Minibinder edits against a DinB family protein from Corynebacterium

The target is a DinB family protein from Corynebacterium, and the sequence used here may be one domain of it.

Target sequence: MTRDEILIEFITRAHDSLESLGEVDAATASRSPGGHPNSLAWLLWHTGRMLDIQLSKLSGQPQLWHTLELRRQLGLGELGDGMGYAHSDDEARAIQVHRAEDVRGLMSYVHACLDDVQCYALSGPDFDEVIDTSFTPPVTRGVRIVSLIDDAIQHLAQAHYAARILGSRA

Starting minibinder, the first reference: MTPEEKRERLKKIGAALATYVARNRSSYSDEQKEKAKATLRALAARYRELGGENTDDFDIPEPGFQ

Computed backbone of the complex, before any changes:
């Protein structure tokens, strides 16, 4: 099994995890799970934004958020342009979607970001190059790519947990 | 996953990578382009091992062609 095959496997598992959430209506996706401000919509939005912003920094290419005009399509306003780092509870709760197509749009966005991370990694960048010396040890490109995939899988796991809480609150 | 499902997924990955490299061609050195082509050849070889016959999707589109 090669490095590229291992990366493909991780990305495939992230796609499968996202798909296994299934259809979720907009009201459920925007509800606070157990009162926590990070809704399912917030988690999907944050996952996509984190992947998109960080990959754009690695690749030097424009974000999918901008080239696909997702701010306009999803109706999230200026708040949607961030990624939720250090969100107050009110800011997190304000990440809401109102139509079933917006939930599908967030899922499609995350899928597209995962595809671009995979394509970047497979395009043959130098995985051993140090790209950030502000850390100890310094961060290589390969480590940063692993960090992106790991963070996405963790947030998708949080999305599954949130969905179970929301489903159990009949 | 069946061998047929693996083969179809590899074809989608190869097509996506070829398109991605073509879209970002101006950002790549000649060495980076050759590494990407080598990756595409390896994916096409795996596709053929799984019974794939048409490997056109693993070719990077030419600029201004078609």
């Amino acid at each position: 099994m090669t490095r590229d095959e291992i990366l493909i496997e991780f990305i495939t598992r992230a796609h499968d995890s996202l798909e296994s959430l299934g259809e979720v209506d907009a009201a459920t996706a925007s509800r606070s799970p157990g009162g926590h401000p990070n809704s399912l919509a917030w988690l999907l939005w944050h996952t996509g934004r984190m992947l998109d912003i960080q990959l754009s920094k690695l690749s030097g290419q424009p974000q999918l958020w901008h080239t696909l005009e997702l701010r306009r399509q999803l109706g999230l306003g200026e708040l949607g342009d961030g990624m939720g780092y250090a969100h107050s509870d009110d800011e997190a709760r304000a990440i809401q979607v109102h139509r079933a197509e917006d939930v599908r749009g967030l899922m499609s966005y995350v899928h597209a970001c995962l595809d671009d991370v995979q394509c970047y990694a497979l395009s043959g960048p130098d995985f051993d190059e140090v790209i950030d010396t502000s850390f100890t040890p310094p961060v290589t490109r390969g480590v940063r790519i692993v960090s992106l995939i790991d963070d996405a899988i963790q947030h998708l796991a949080q999305a599954h947990y949130a969905a179970r809480i929301l489903g159990s609150r009949a | 996953m069946t061998p047929e499902e693996k083969r179809e997924r590899l074809k989608k990955i190869g097509a996506a990578l070829a398109t991605y490299v073509a879209r970002n061609r101006s950002s790549y050195s000649d060495e980076q382009k050759e590494k990407a082509k080598a990756t595409l050849r390896a994916l096409a070889a795996r596709y053929r091992e799984l019974g794939g016959e048409n490997t056109d999707d693993f070719d990077i589109p030419e600029p201004g062609f078609q």

Every structure and effect below was computed: the effects come from how a structure prediction model scored the interface, and no experiment has confirmed any of them.

The first mutant carried R9K, in the binder's first helix. Predicted binding was about the same, and the starting design stayed the reference. R9 had packed against the target's T12 and formed a salt bridge with the target's D16. K9 still lay against T12 and added a hydrogen bond to it, but the salt bridge was gone. The likely reading is an even trade, one polar contact for another, with the positive charge kept.

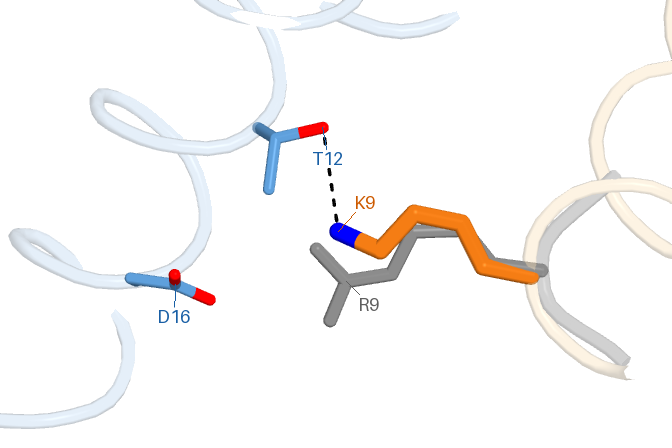
Close-up of R9K with the target's T12 and D16; in this and the later close-ups the old side chain is gray, the new one orange and the target's residues blue. The close-ups each come from a single predicted structure, whose polar contacts are dashed; the text goes by what most predictions agree on, which may be fewer bonds.

The next mutant combined I13T in the first helix with T39K and R46K in the second. Predicted binding was weaker, and the reference did not change. I13 had packed on target residues I8 and Q118, while T13 made only slight contact with Q118 and L122. T39 had hydrogen-bonded to the backbone of the target's L122; K39 still packed there and gained a salt bridge with the target's D4, but it also sat near the like-charged R3. K46 kept R46's salt bridge with the target's E5. The smaller, more polar T13 may have cost greasy contact, though the three edits were not separated.

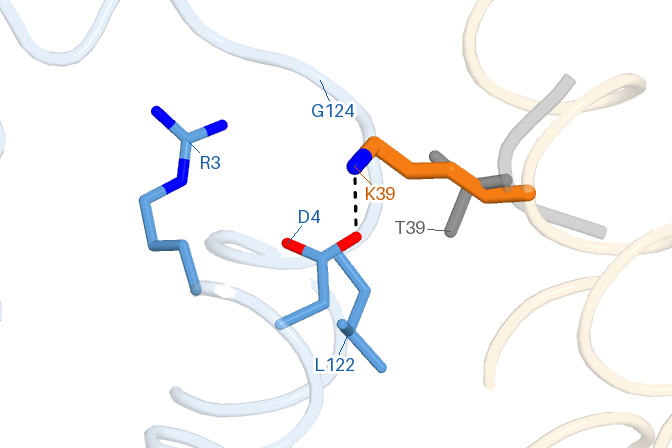
Close-up of T39K with the target's R3, D4, L122 and G124.

L17Y, Y20R and N24Y were then made together, all in the first helix. The result was a large predicted loss, so the reference stood. L17 had packed on the target's C119, L122 and S123, Y20 on D116, C119 and Y120, and N24 on Q61. The model gave no reliable placement for the mutant, so there are no new contacts to compare. One plausible problem is bulk at 17 combined with the loss of an aromatic ring at 20, but the edits cannot be told apart.

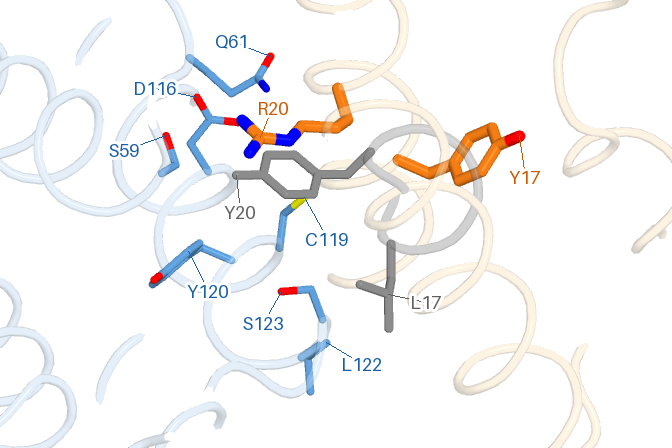
Close-up of L17Y and Y20R with the target's S59, Q61, D116, C119, Y120, L122 and S123.

Y28R was a single edit in the loop after the binder's first helix. Predicted binding was far weaker, and the reference was kept. In the reference, Y28 packed against the target's S123. With R28 the model no longer settled on a dependable pose, so what arginine would do there is unknown. Since nothing else had changed, the loss belongs to this edit, and it probably reflects the swap of an aromatic ring for a flexible, charged chain.

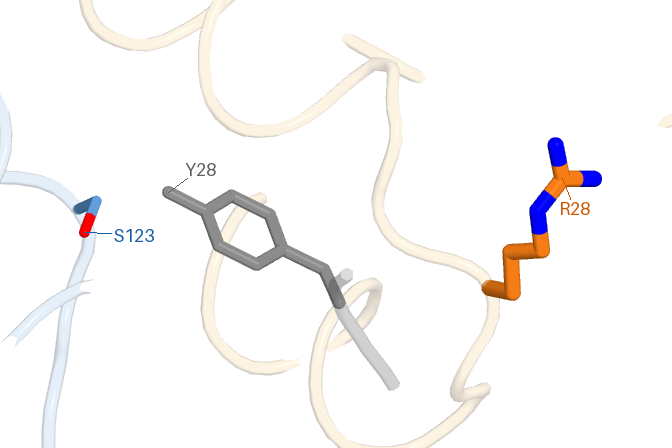
Close-up of Y28R, laid onto the earlier design's pose, with the target's S123.

Another mutant joined Y20H in the first helix to K35E and L43M in the second. It suffered a large predicted loss and was not carried forward. Y20 had packed on the target's D116, C119 and Y120, K35 had packed on G124, and L43 had only grazed I8. The mutant's pose was too uncertain to read. Histidine is smaller and more polar than tyrosine, and K35E reverses a charge; either might have hurt, and the mutant does not say which.

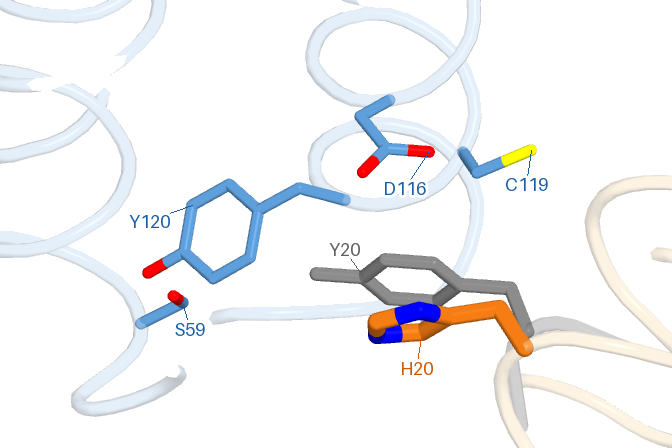
Close-up of Y20H, laid onto the earlier design's pose, with the target's S59, D116, C119 and Y120.

R9K returned alongside L17T, also in the first helix, and L43F in the second. Predicted binding fell by a large margin, leaving the reference in place. Again the model offered no trustworthy pose. R9K had been neutral by itself in this same reference, so suspicion shifts to the other two edits or to the combination. L17 packed on the target's C119, L122 and S123, and threonine is smaller and more polar, which would be expected to weaken that packing. L43 had made only marginal contact with the target's I8.

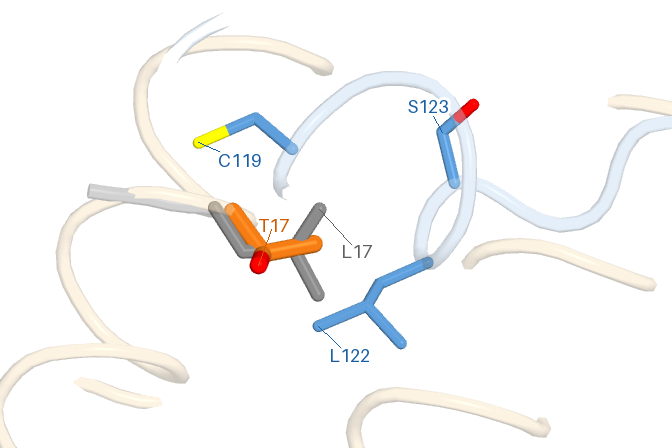
Close-up of L17T with the target's C119, L122 and S123.

A16K and Y20F were paired in the first helix. Here came a predicted gain, and the double mutant became the reference. A16 had scarcely reached the target's C119, whereas K16 packed on the target's D115 and formed a salt bridge with it. F20 kept all of Y20's packing, on D116, C119 and Y120. Around the target's Q61, R23 gained a hydrogen bond while N24 lost its packing and S27 its hydrogen bond. The new pairing of opposite charges at D115 is a likely contributor, but the two edits were never tested apart.

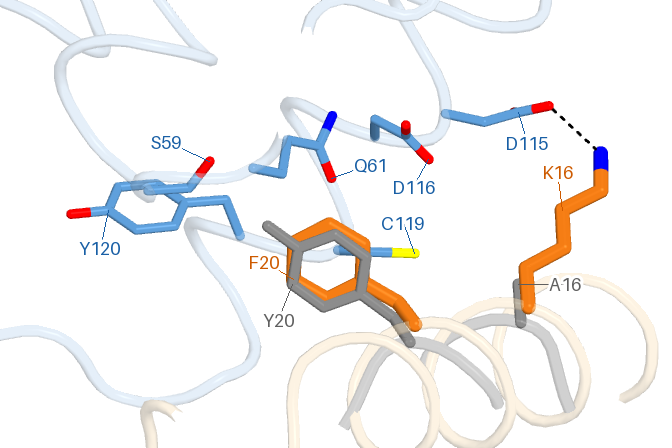
Close-up of A16K and Y20F with the target's S59, Q61, D115, D116, C119 and Y120.

R9K was tried once more, alone, in the new reference. This time predicted binding was stronger, and K9 was carried forward. R9 now only packed on the target's T12, with no salt bridge to D16 left to lose. K9 kept that packing and added a hydrogen bond to T12, which may be why the same edit now helped. The gain came even though R46, in the second helix, lost its salt bridge with the target's E5.

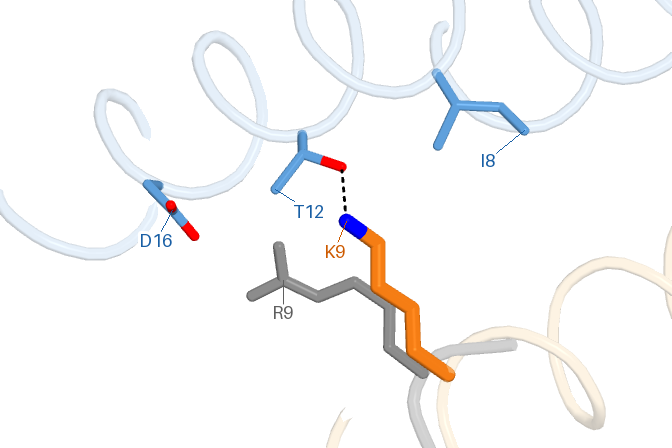
Close-up of R9K with the target's I8, T12 and D16.

R46K followed as a single edit in the second helix. It brought a predicted loss, so R46 stayed. R46 had no steady contact with the target in this reference, and K46 did little more than brush E5, so the edited position does not explain the result. Elsewhere, R23 lost its hydrogen bond to the target's Q61 while N24 packed on that residue instead. The lost hydrogen bond may have contributed, but the cause remains unclear.

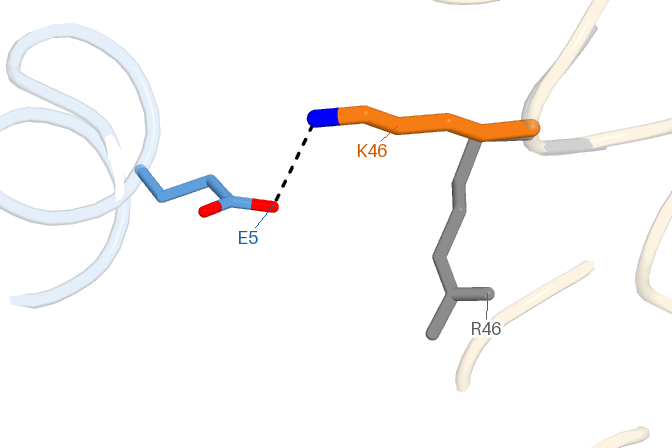
Close-up of R46K with the target's E5.

The next mutant carried E4A in the first helix, K33I in the second and F65A in the loop near the binder's C-terminus. Predicted binding was stronger, and all three edits entered the reference. None of these positions touched the target steadily before or after. The one recorded change was at R46, which regained its salt bridge with the target's E5. That may be part of the gain, but the contacts do not show how these distant edits produced it, or which of them mattered.

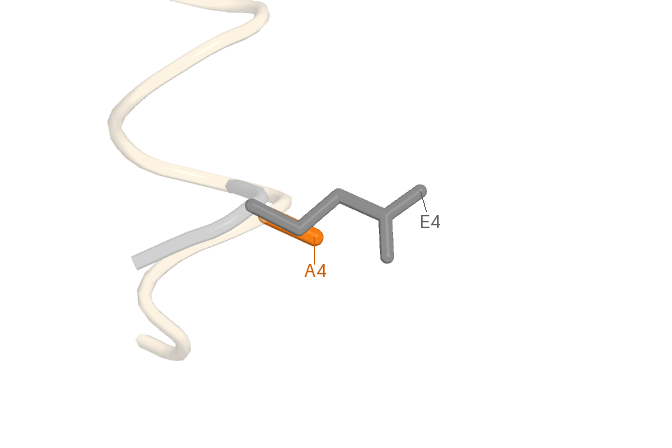
Close-up of E4A, with no target residue close enough to be drawn.

F20N in the first helix was joined by R46N in the second. A large predicted loss followed, and neither edit was kept. F20 had packed on the target's D116, C119 and Y120, and R46 had held a salt bridge with E5. The model could not place the mutant with any certainty. Asparagine is small and polar where the ring had been, and it carries no charge to pair with E5, so both edits are plausible causes.

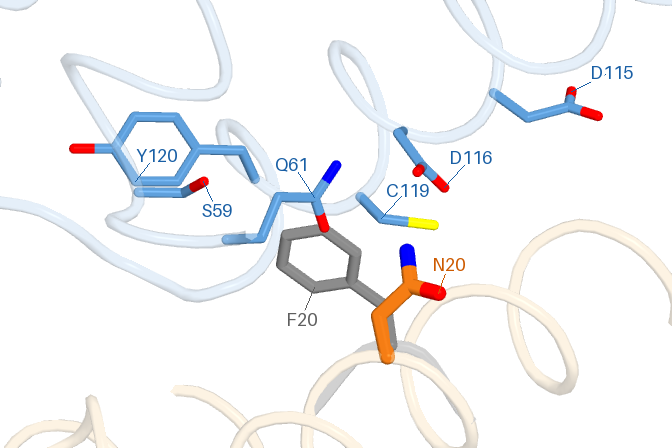
Close-up of F20N, laid onto the earlier design's pose, with the target's S59, Q61, D115, D116, C119 and Y120.

L17M in the first helix came together with K35Q in the second. Predicted binding dropped sharply, and the reference was unchanged. This mutant did have a readable pose: M17 still packed on the target's L122 and S123 but no longer on C119, and Q35 kept only a slight touch on G124, where K35 had packed. Methionine is nonpolar too, so if L17M was to blame, polarity alone is not the explanation; the lost C119 contact may be.

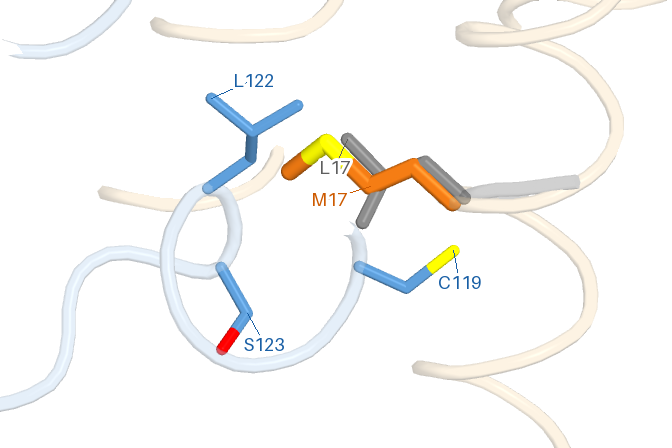
Close-up of L17M with the target's C119, L122 and S123.

K16E and R23W were made together in the first helix. The outcome was a large predicted loss, and the reference held. K16 had paired with the target's D115, and R23 had formed a salt bridge with D116 and a hydrogen bond to Q61. No dependable pose came out of the model. Glutamate would bring a negative charge toward an acidic patch, and tryptophan would remove a positive one, so either edit could plausibly do harm.

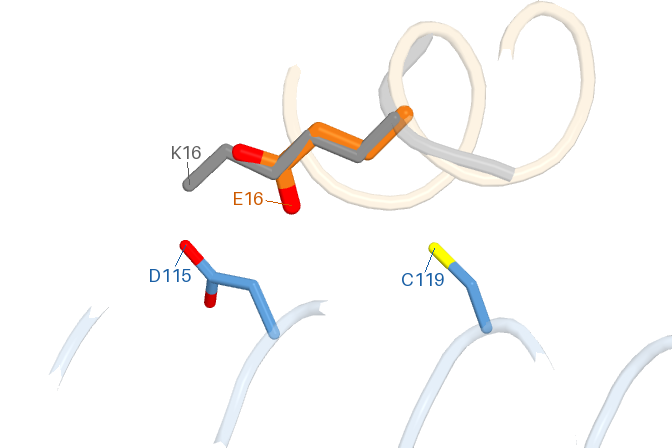
Close-up of K16E with the target's D115 and C119.

I13V and K16R, in the first helix, were combined with R46L in the second. Predicted binding was far weaker, and none of the three was adopted. V13 still packed on the target's I8 and also on Q118, and R16 kept both the packing and the salt bridge at D115. L46 packed on E5 but could not form R46's salt bridge. Away from the edits, K9 lost its hydrogen bond to T12, and the contacts with Q61 were rearranged, with R23 losing its hydrogen bond there. The lost charge at 46 is a candidate, not an isolated cause.

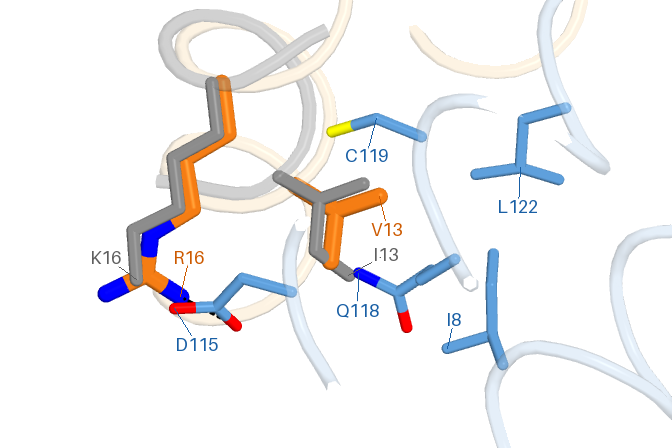
Close-up of I13V and K16R with the target's I8, D115, Q118, C119 and L122.

R23S changed one residue of the first helix. It caused a large predicted loss, so R23 remained. R23 had made a salt bridge with the target's D116 and a hydrogen bond to Q61; S23 had no steady contact with the target. N24 and S27 both picked up contacts with Q61, yet these did not make up the difference, and R46 lost its salt bridge with E5. Serine is short and uncharged, so losing the charge pair with D116 is the likeliest reason.

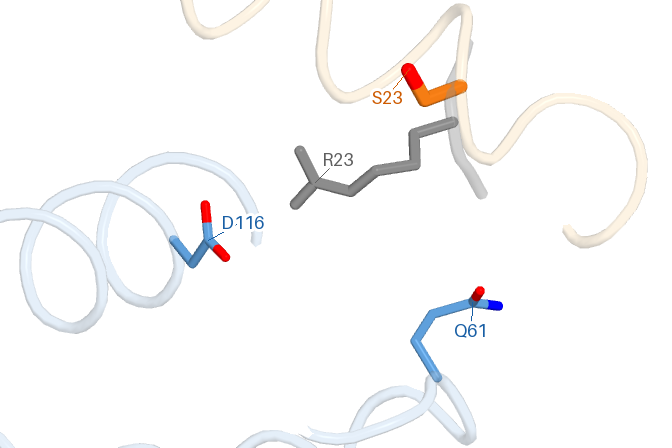
Close-up of R23S with the target's Q61 and D116.

L17Q tested position 17 by itself. Predicted binding was much weaker, and leucine was kept. Q17 hydrogen-bonded to the backbone of the target's C119 and still packed on C119 and L122, but it no longer packed on S123. Y28 also lost its hydrogen bond to S123, and R23 its hydrogen bond to Q61. A polar side chain probably suits this largely greasy contact poorly, even when it finds a hydrogen bond.

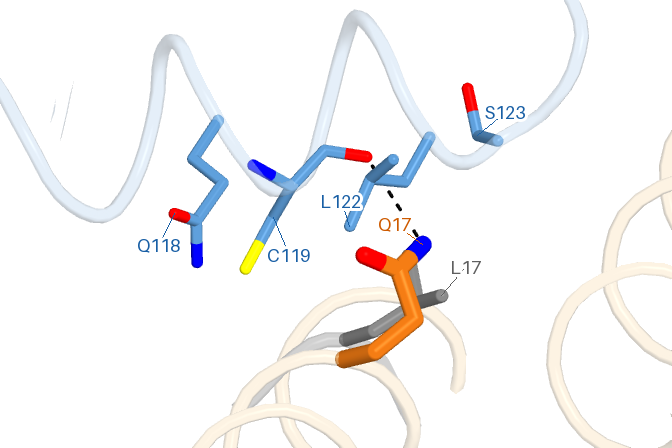
Close-up of L17Q with the target's Q118, C119, L122 and S123.

K35N was a lone edit in the second helix. Predicted binding held level, and K35 stayed in the reference. K35 had packed on the target's G124. N35 did the same and added a hydrogen bond to that residue's backbone. The shorter, uncharged side chain seems to serve about as well, which suggests that a positive charge is not essential here.

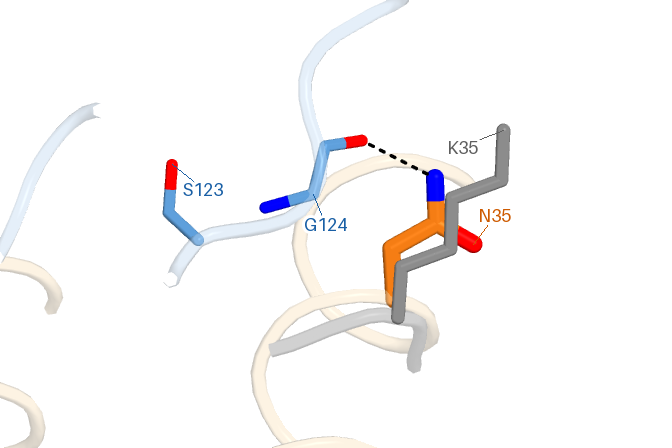
Close-up of K35N with the target's S123 and G124.

N24E in the first helix was paired with A36G in the second. The pair gave a large predicted loss, and the reference was retained. E24 kept N24's hydrogen bond to the target's Q61 and packed on it as well. A36 had packed on S123, and G36 instead made a backbone-to-backbone hydrogen bond with that residue. R23 lost its hydrogen bond to Q61. Glycine tends to loosen helices, which may have mattered, but the edits were not separated and the local contacts alone do not account for so large a loss.

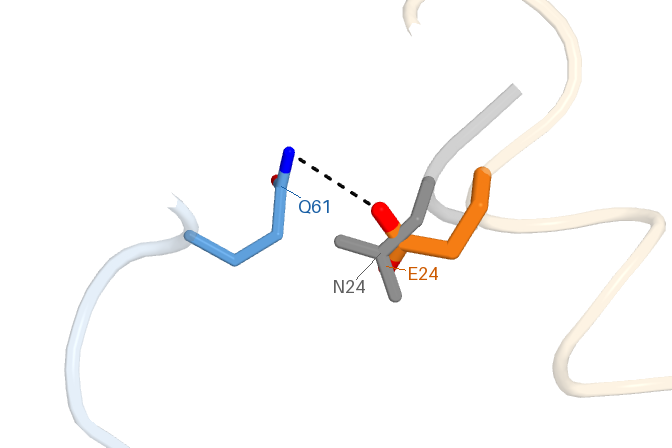
Close-up of N24E with the target's Q61.

The best design overall is therefore the reference that emerged from the E4A, K33I and F65A mutant. It also carries R9K, A16K and Y20F, and its predicted binding is far stronger than that of the starting design.

Final design: MTPAEKREKLKKIGAKLATFVARNRSSYSDEQIEKAKATLRALAARYRELGGENTDDFDIPEPGAQ

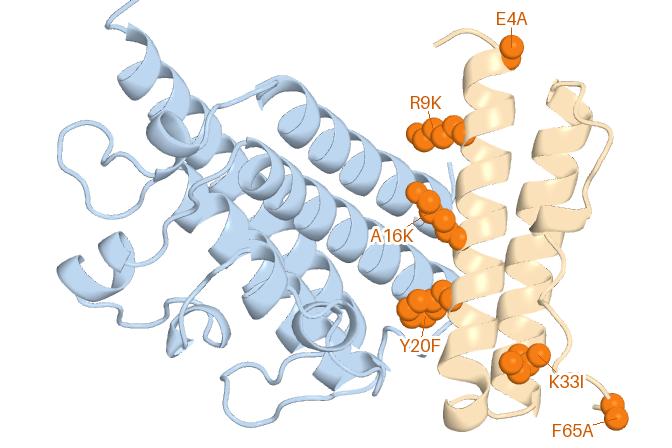
The whole final complex, with the target in pale blue, the binder in pale orange and the side chains that differ from the start shown as orange spheres.

Taken together, the predictions favor a first helix that sets greasy and aromatic side chains against the target's C119, Y120 and L122, with positive charges beside D115 and D116. Position 17 wants leucine: glutamine alone was costly, and tyrosine, threonine and methionine all appeared in mutants with large losses, though never alone. Position 20 favors a full aromatic ring. Phenylalanine kept tyrosine's contacts, while arginine, histidine and asparagine appeared only in failing combinations. Y28 is best kept, at least over arginine.

R23 is the best-supported charged position, since serine alone was costly. A positive residue at 16 can pair with D115, but the benefit of lysine was not separated from that of Y20F. At position 9, lysine was neutral or helpful depending on the rest of the design. Arginine is the safer choice at 46, where lysine alone was weaker, although the contacts do not explain why. Position 35 tolerates lysine or asparagine. A greasy residue at 13 and alanine at 36 look sensible, but their replacements were tested only alongside other edits.

What to avoid is polar replacement of L17, loss of the ring at 20 or 28, and loss of the positive charge at 23. Negative charge facing D115 and D116 also looks risky, on less certain evidence. Finally, edits away from the interface can shift the prediction too, as E4A, K33I and F65A did together, for reasons the contacts leave open.